Q: The target is an archaeal ribbon-helix-helix protein with a CopG domain.

Target sequence: MVEKLVTISARVKKSQAEEIEKLAYKLGVDKSAVVRELLAIGLKRKKLEEALNLVRERKVTIWKAAEIAGVSYRELLEMLKAYNTPFPLSKEELKVELEEILSS

Starting nanobody, numbered sequentially: QVQLVESGGALVQPGGSLRLSCAASGFLLFTIAMRWYRQAPGKEREWVAGMLIQTGDTSYEDSVKGRFTISRDDARNTVYLQMNSLKPEDTAVYYCNVYGSGDYWGQGTQVTVSS

Modelled complex:
Amino acid sequence: MVEKLVTISARVKKSQAEEIEKLAYKLGVDKSAVVRELLAIGLKRKKLEEALNLVRERKVTIWKAAEIAGVSYRELLEMLKAYNTPFPLSKEELKVELEEILSS
Amino acid sequence: QVQLVESGGALVQPGGSLRLSCAASGFLLFTIAMRWYRQAPGKEREWVAGMLIQTGDTSYEDSVKGRFTISRDDARNTVYLQMNSLKPEDTAVYYCNVYGSGDYWGQGTQVTVSS
């Protein structure tokens, strides 16, 4: 099912607009498509950061954090590597979370 | 590291169809587009089709519009190029490309359209 599009408005810096135009030209799509793609990437990053903070605060498991961020556990690990972000649990803490998953 | 593996290239008759696959592995965060290029003997590599990864928006080179369709399998990090109504001028090595934080290419798969 294709999600419906809605309009939001924002003014951006001239340099950002120029970068968006160059990317749109390079990719053969309009500026709106580029903006939608970049927003999706940014929102995914933000969701990951929020989910990891919940893990650090012990409010959710690392597996739940992956679900909140909308990624698989494998994707989560790759995102941590890409963002140079430390894994939020010790070896012992991860073992406890694994026991919870296996017993539920 | 991003690794790309194309498959599906073959010899087909004019008017035939093929589906190419591009399986991506490794880290793909900040990937903006997956694209297909082709290179015929003695010619420069040319863009054929592309898809924006997060939104699914597609674009096509004029000579393939209506004949080629790019699509994606979300579960497998795989992008496809369905090629219909193939013509001899479609003969080329087809390359998969990932554009984003870097510019990554596969090894290519040969498509030959001939009687």
């Amino acid at each position: 099912m294709v999600e419906k599009l809605v309009t939001i408005s924002a003014r951006v810096k001239k340099s950002q607009a120029e970068e968006i135009e160059k990317l749109a030209y390079k990719l053969g799509v309009d500026k709106s498509a580029v903006v939608r793609e970049l927003l999706a990437i940014g929102l995914k990053r933000k969701k990951l950061e929020e989910a990891l903070n919940l893990v650090r605060e012990r409010k959710v498991t690392i597996w739940k954090a992956a679900e909140i961020a909308g990624v698989s556990y494998r994707e989560l690990l790759e995102m941590l590597k890409a963002y140079n972000t430390p894994f939020p649990l010790s070896k012992e803490e991860l073992k406890v979370e694994l026991e919870e998953i296996l017993s539920s | 590291q991003v690794q790309l593996v194309e498959s599906g290239g073959a010899l087909v008759q004019p008017g035939g169809s093929l589906r190419l696959s591009c399986a991506a592995s490794g880290f793909l965060l900040f990937t903006i587009a997956m694209r297909w290029y082709r290179q015929a003997p003695g010619k420069e590599r040319e863009w054929v089709a592309g898809m924006l990864i997060q939104t699914g928006d597609t674009s096509y080179e004029d000579s393939v519009k209506g004949r080629f369709t790019i699509s994606r399998d979300d579960a497998r990090n795989t992008v496809y190029l369905q090629m219909n109504s193939l013509k001899p001028e479609d003969t080329a090595v087809y390359y998969c490309n990932v554009y984003g934080s870097g510019d990554y290419w596969g090894q290519g798969t040969q498509v030959t359209v001939s009687s």

All structures and binding outcomes here are computed predictions, not measurements.

Is the I32P/Q54G/T55S/D57S design predicted to bind more strongly or more weakly than the start?

A: More weakly, with no reliable pose. In the starting binder's CDR2, Gln54 and Thr55 hydrogen-bond to target Glu37, and Asp57 forms a salt bridge with target Arg36. Shrinking all three may loosen that grip, and proline could distort CDR1.

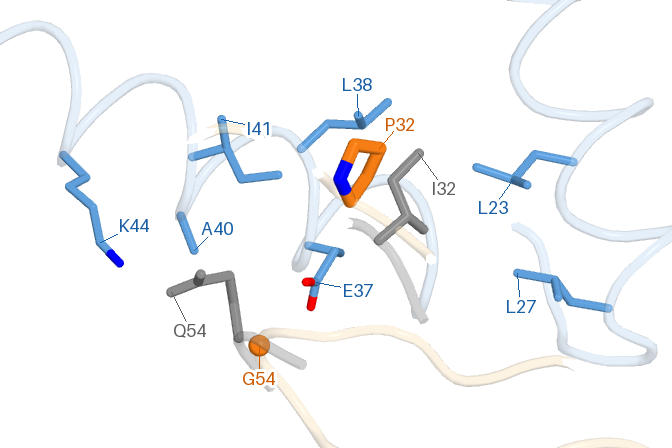
Q54G and I32P near target Glu37 and Ile41, with old side chains gray, new ones orange and target residues blue. The close-ups each come from a single predicted structure, whose polar contacts are dashed; the text follows the consensus of the predictions, so the two can differ.

Q: How does predicted binding shift, if at all, with F30M/D57M?

A: Upward, making this the running best. In CDR1, Met30 keeps phenylalanine's contact with target Ile41 but loses target Tyr83. Met57 trades the salt bridge for nonpolar contact with target Val29, which may compensate.

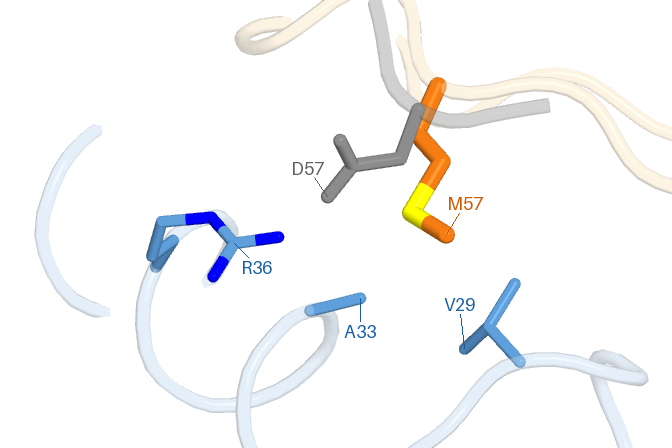
D57M beside target Val29, Ala33 and Arg36.

Q: Which direction does computed binding take with R35S/L52V?

A: Sharply downward, without a dependable pose. Serine removes a positive charge near target Lys26, which should be harmless. The likelier problem is CDR2, where valine may not reach target Val29, Ala33 and Glu37 as Leu52 does.

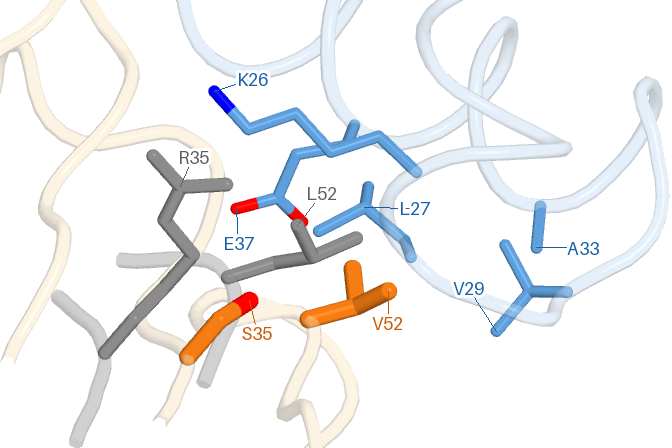
L52V and R35S near target Lys26, Val29, Ala33 and Glu37.

Q: Stronger or weaker in the prediction for L52I/M57R?

A: Much weaker, and the pose is uncertain. Both original residues lie against target Val29 and Ala33. Isoleucine branches closer to the backbone and arginine adds charge, so either could disturb that patch.

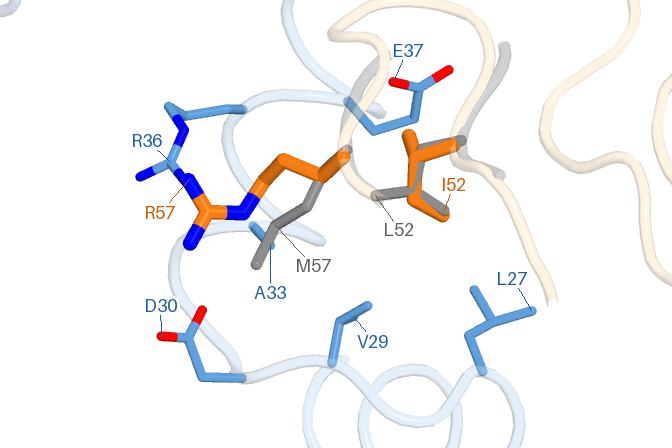
L52I and M57R overlaid on the earlier pose, near target Val29, Asp30 and Ala33.

Q: Does M57R/Y99F shift predicted binding?

A: It rises, and this becomes the running best. Arg57 keeps methionine's contacts and adds a salt bridge to target Asp30, despite the like charge of target Arg36 nearby. In CDR3, Phe99 adds target Leu27 to its contacts. Arginine's fit here suggests that Ile52 was the previous design's problem.

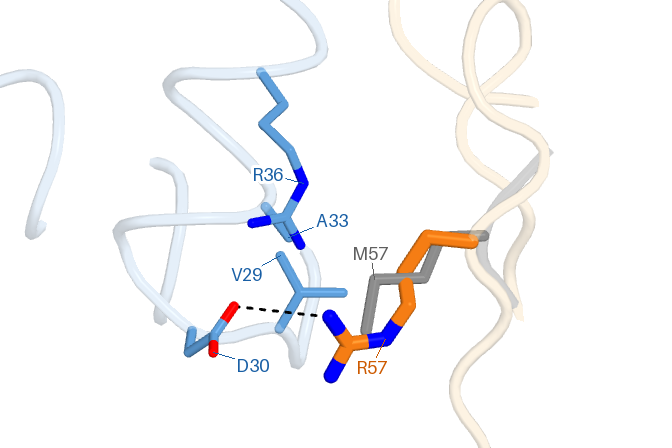
M57R beside target Val29, Asp30, Ala33 and Arg36.

Q: Which way does modelled binding move with I32W/L52M?

A: Far down, with no trustworthy placement. The binder's Ile32 only grazes target Leu27, Glu37, Leu38 and Ile41, but tryptophan may be too bulky there. Flexible methionine also replaces Leu52 against target Ala33 and Glu37.

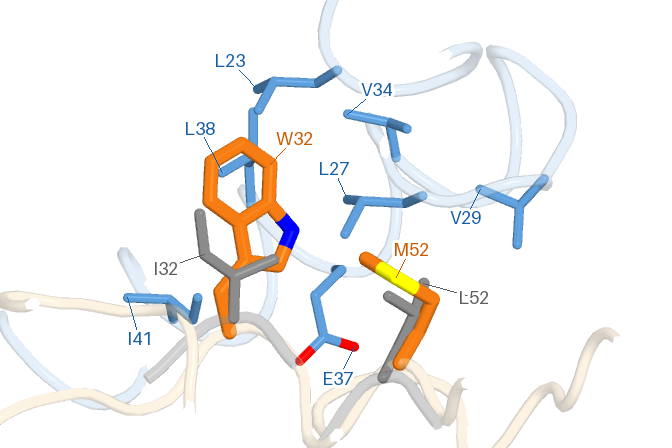
L52M and I32W overlaid on the earlier pose, near target Leu27, Glu37 and Ile41.

Q: Is M30L/F99Y expected to bind more strongly or more weakly?

A: More weakly. Leu30 reaches target Ile41, whereas Met30 now only brushes target Arg45, and Tyr99 loses target Leu27. That trade does not clearly explain the decline.

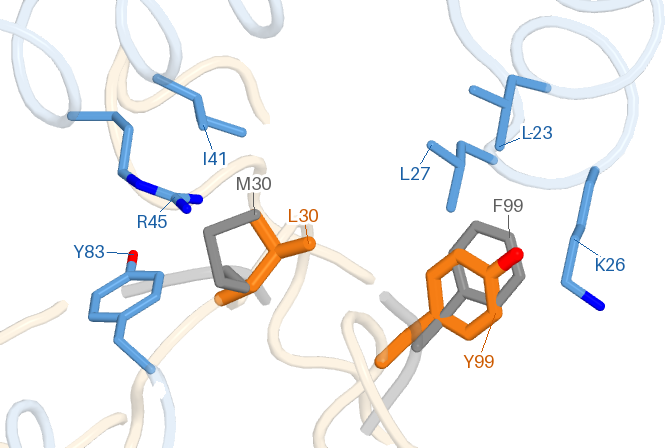
F99Y and M30L near target Leu23, Lys26, Leu27 and Ile41.

Q: How does predicted binding shift with F27Y/L29N/I32N/I53Y?

A: It falls steeply, leaving the pose unresolved. The binder's Phe27 and Leu29 both rest against target Met79, with Leu29 also reaching target Leu48. Making CDR1 more polar probably suits these greasy neighbours poorly, though Tyr53 could also disturb CDR2's backbone bond to target Glu37.

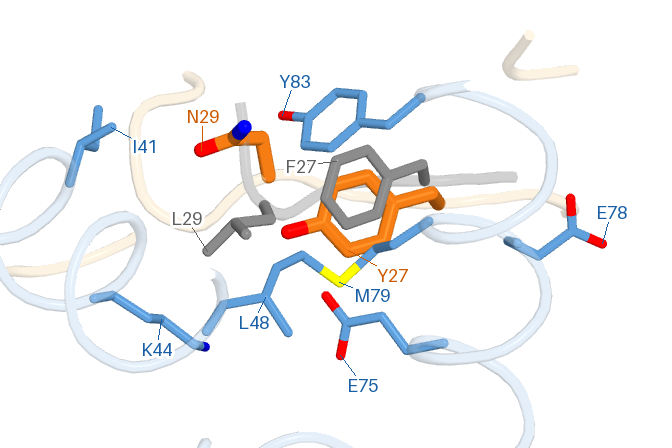
L29N and F27Y overlaid on the earlier pose, near target Leu48, Met79 and Tyr83.

Q: What direction is predicted for F27W/L28T/L52D/S59T?

A: Strongly downward, with no settled pose. Asp52 would replace a nonpolar contact with a negative charge beside target Glu37, a plausible repulsion. The binder also changes at Phe27, against target Met79, and Ser59, bonded to target Leu27's backbone, so the cause is uncertain.

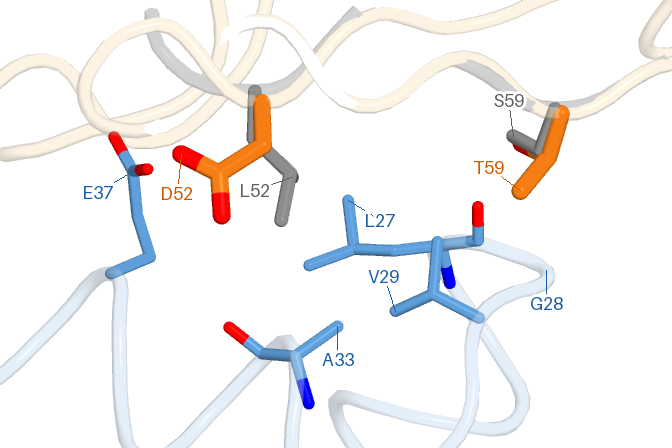
L52D and S59T overlaid on the earlier pose, near target Leu27, Ala33 and Glu37.

Q: Does T55A/R57M come out stronger or weaker in predicted binding?

A: Much weaker, without a reliable placement. Alanine lacks the hydroxyl that Thr55 offers target Glu37, and methionine cannot pair with target Asp30. Met57 was tolerated earlier, which casts more suspicion on Ala55.

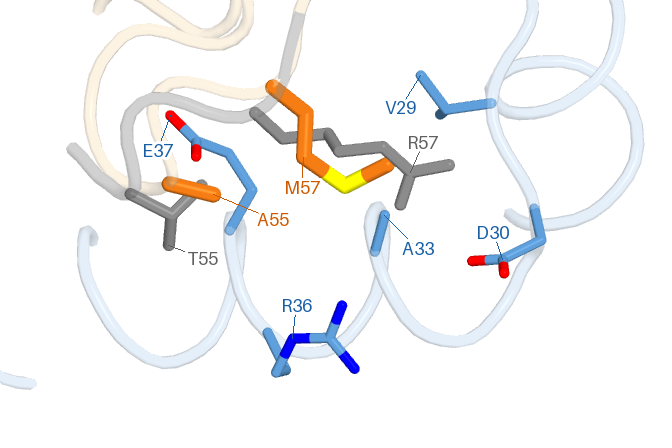
R57M and T55A near target Asp30, Arg36 and Glu37.

Q: Is there a shift in computed binding with L29V/M30F/R35S/F99Y?

A: A large one upward, so this is now the running best. Where Met30 made only glancing contact, Phe30 nestles among target Ile41, Lys44, Arg45, Leu48 and Met79. The binder's Val29 moves from target Leu48 and Met79 to Glu75 and Glu78, and gains a backbone hydrogen bond with target Lys44. The smaller valine may make room for the ring. Ser35 also removes the like charge near target Lys26, while Tyr99 loses target Leu27. No single mutation can take the credit.

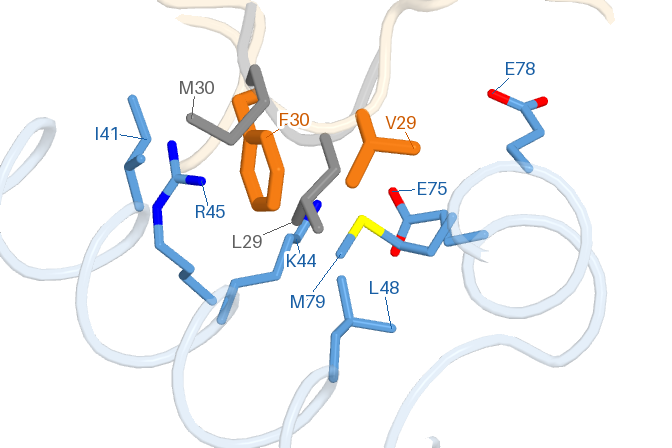
L29V and M30F among target Ile41, Lys44, Arg45, Leu48, Glu75, Glu78 and Met79.

Q: Which direction does predicted binding take with L52M/I53T?

A: Steeply downward. Met52 loses leucine's contact with target Ala33, while Thr53 keeps the backbone bond to target Glu37. CDR1 also loses its hydrogen bond to target Lys44, suggesting that CDR2 changes can unsettle the neighbouring loop.

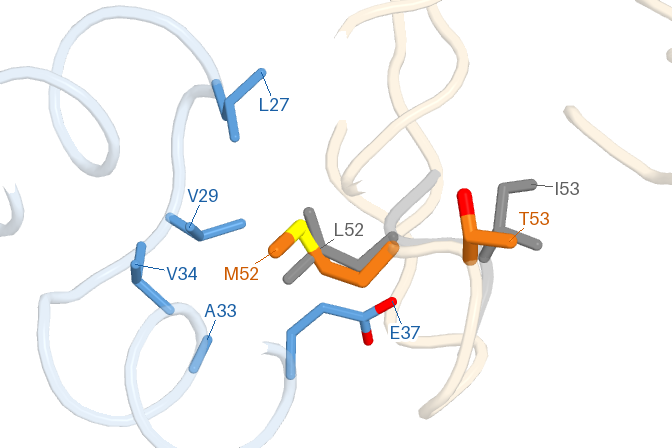
L52M and I53T near target Leu27, Val29, Ala33 and Glu37.

Q: Stronger or weaker modelled binding for I53T/Q54W?

A: Far weaker. Trp54 touches target Lys44 but lacks glutamine's hydrogen bond to it, and the binder's Val29 and Phe30 lose their hold on that lysine too. Thr53 appears in both this design and the previous one, so it may contribute despite keeping its backbone bond.

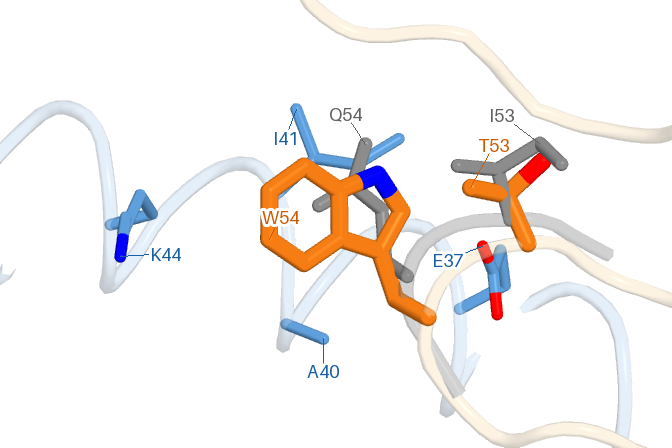
Q54W and I53T near target Glu37, Ile41 and Lys44.

Q: How does expected binding shift with F30L/S59T?

A: It drops sharply. Leu30 retains target Ile41 and Arg45 but loses Lys44, Leu48 and Met79. Thr59 keeps serine's hydrogen bond and adds contact with target Gly28 and Val29, so the lost ring seems the likelier cause.

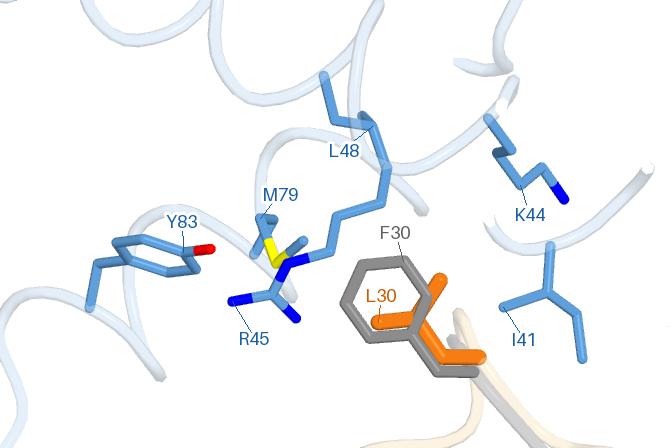
F30L among target Ile41, Lys44, Arg45, Leu48 and Met79.

Q: Which way does predicted binding go with F27H/V29A?

A: Downward. The binder's Phe27 covers target Glu78, Met79 and Ala82, whereas His27 only skims target Lys81 and Ala82. Ala29 loses target Glu75 and the bond to target Lys44. Both probably supply too little nonpolar surface for this helix.

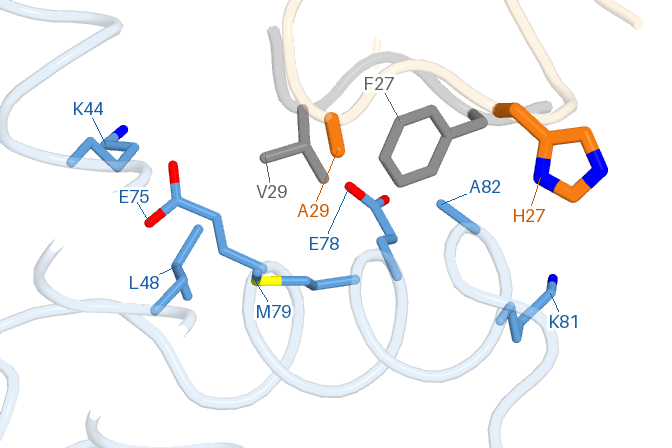
F27H and V29A near target Lys44, Glu75, Glu78, Met79 and Ala82.

Q: Is V29L/L52F predicted to be stronger or weaker?

A: Much weaker. Leu29 adds target Leu48 and Met79, and its backbone bond switches from target Lys44 to Glu78. Phe52 keeps leucine's contacts and adds target Val34. The contacts do not explain the drop, though crowding is possible.

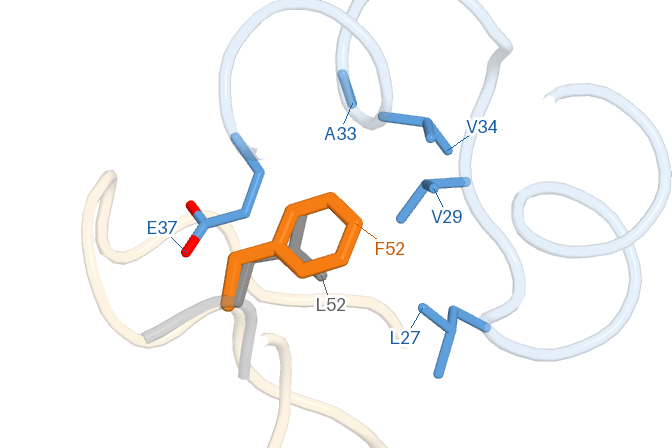
L52F beside target Leu27, Val29, Ala33, Val34 and Glu37.

Q: How does computed binding shift with V29I/T31L/L52N/D103G?

A: Far downward, with no dependable pose. Polar Asn52 seems ill suited to target Leu27, Val29 and Ala33. The binder's Thr31 and Asp103 had only light contacts, but Ile29 might also disturb CDR1's bond to target Lys44.

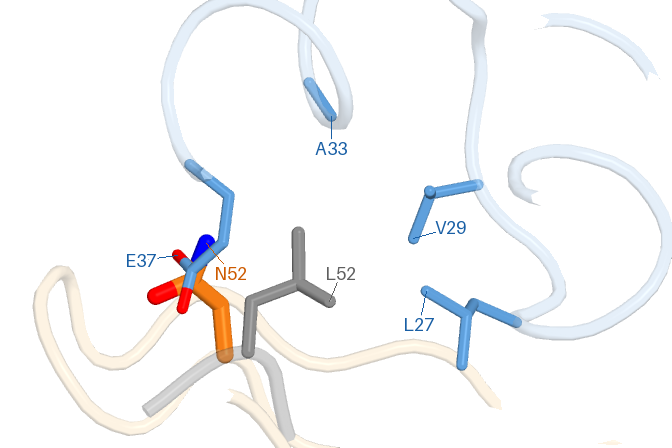
L52N overlaid on the earlier pose, near target Leu27, Val29, Ala33 and Glu37.

Q: Which design is best overall?

A: The one produced by L29V/M30F/R35S/F99Y, whose net differences from the start are L29V/R35S/D57R. It is predicted to bind far better than the start, with moderate confidence in the interface.

Final sequence: QVQLVESGGALVQPGGSLRLSCAASGFLVFTIAMSWYRQAPGKEREWVAGMLIQTGRTSYEDSVKGRFTISRDDARNTVYLQMNSLKPEDTAVYYCNVYGSGDYWGQGTQVTVSS

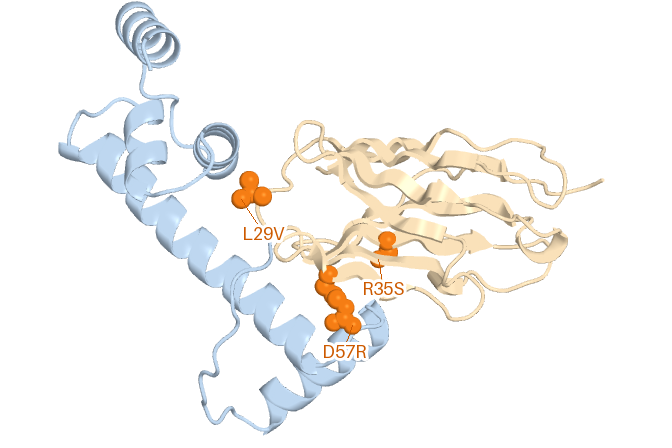
The final complex, with the target pale blue, the binder pale orange and side chains that differ from the start as orange spheres.

Q: What does this target want from a binder?

A: In CDR1, the predictions favor Phe30 among target Ile41, Leu48 and Met79, a compact Val29 bonding through its backbone to target Lys44, and Phe27 over target Met79 and Ala82.

In CDR2, they favor Leu52 against target Leu27, Val29 and Ala33; every design replacing it fares far worse, though always with other mutations. The binder's Ile53, Gln54 and Thr55 hold target Glu37 through backbone bonds, with Thr55 and Gln54 adding hydrogen bonds to target Glu37 and Lys44 respectively. Long Arg57 both touches target Val29 and pairs with target Asp30.

Elsewhere, the predictions favor an aromatic at binder position 99 against target Leu23 and Lys26, and possibly an uncharged position 35. They argue against making CDR1's nonpolar contacts polar, removing CDR2's hydrogen-bonding groups, or adding bulk merely to gain contacts.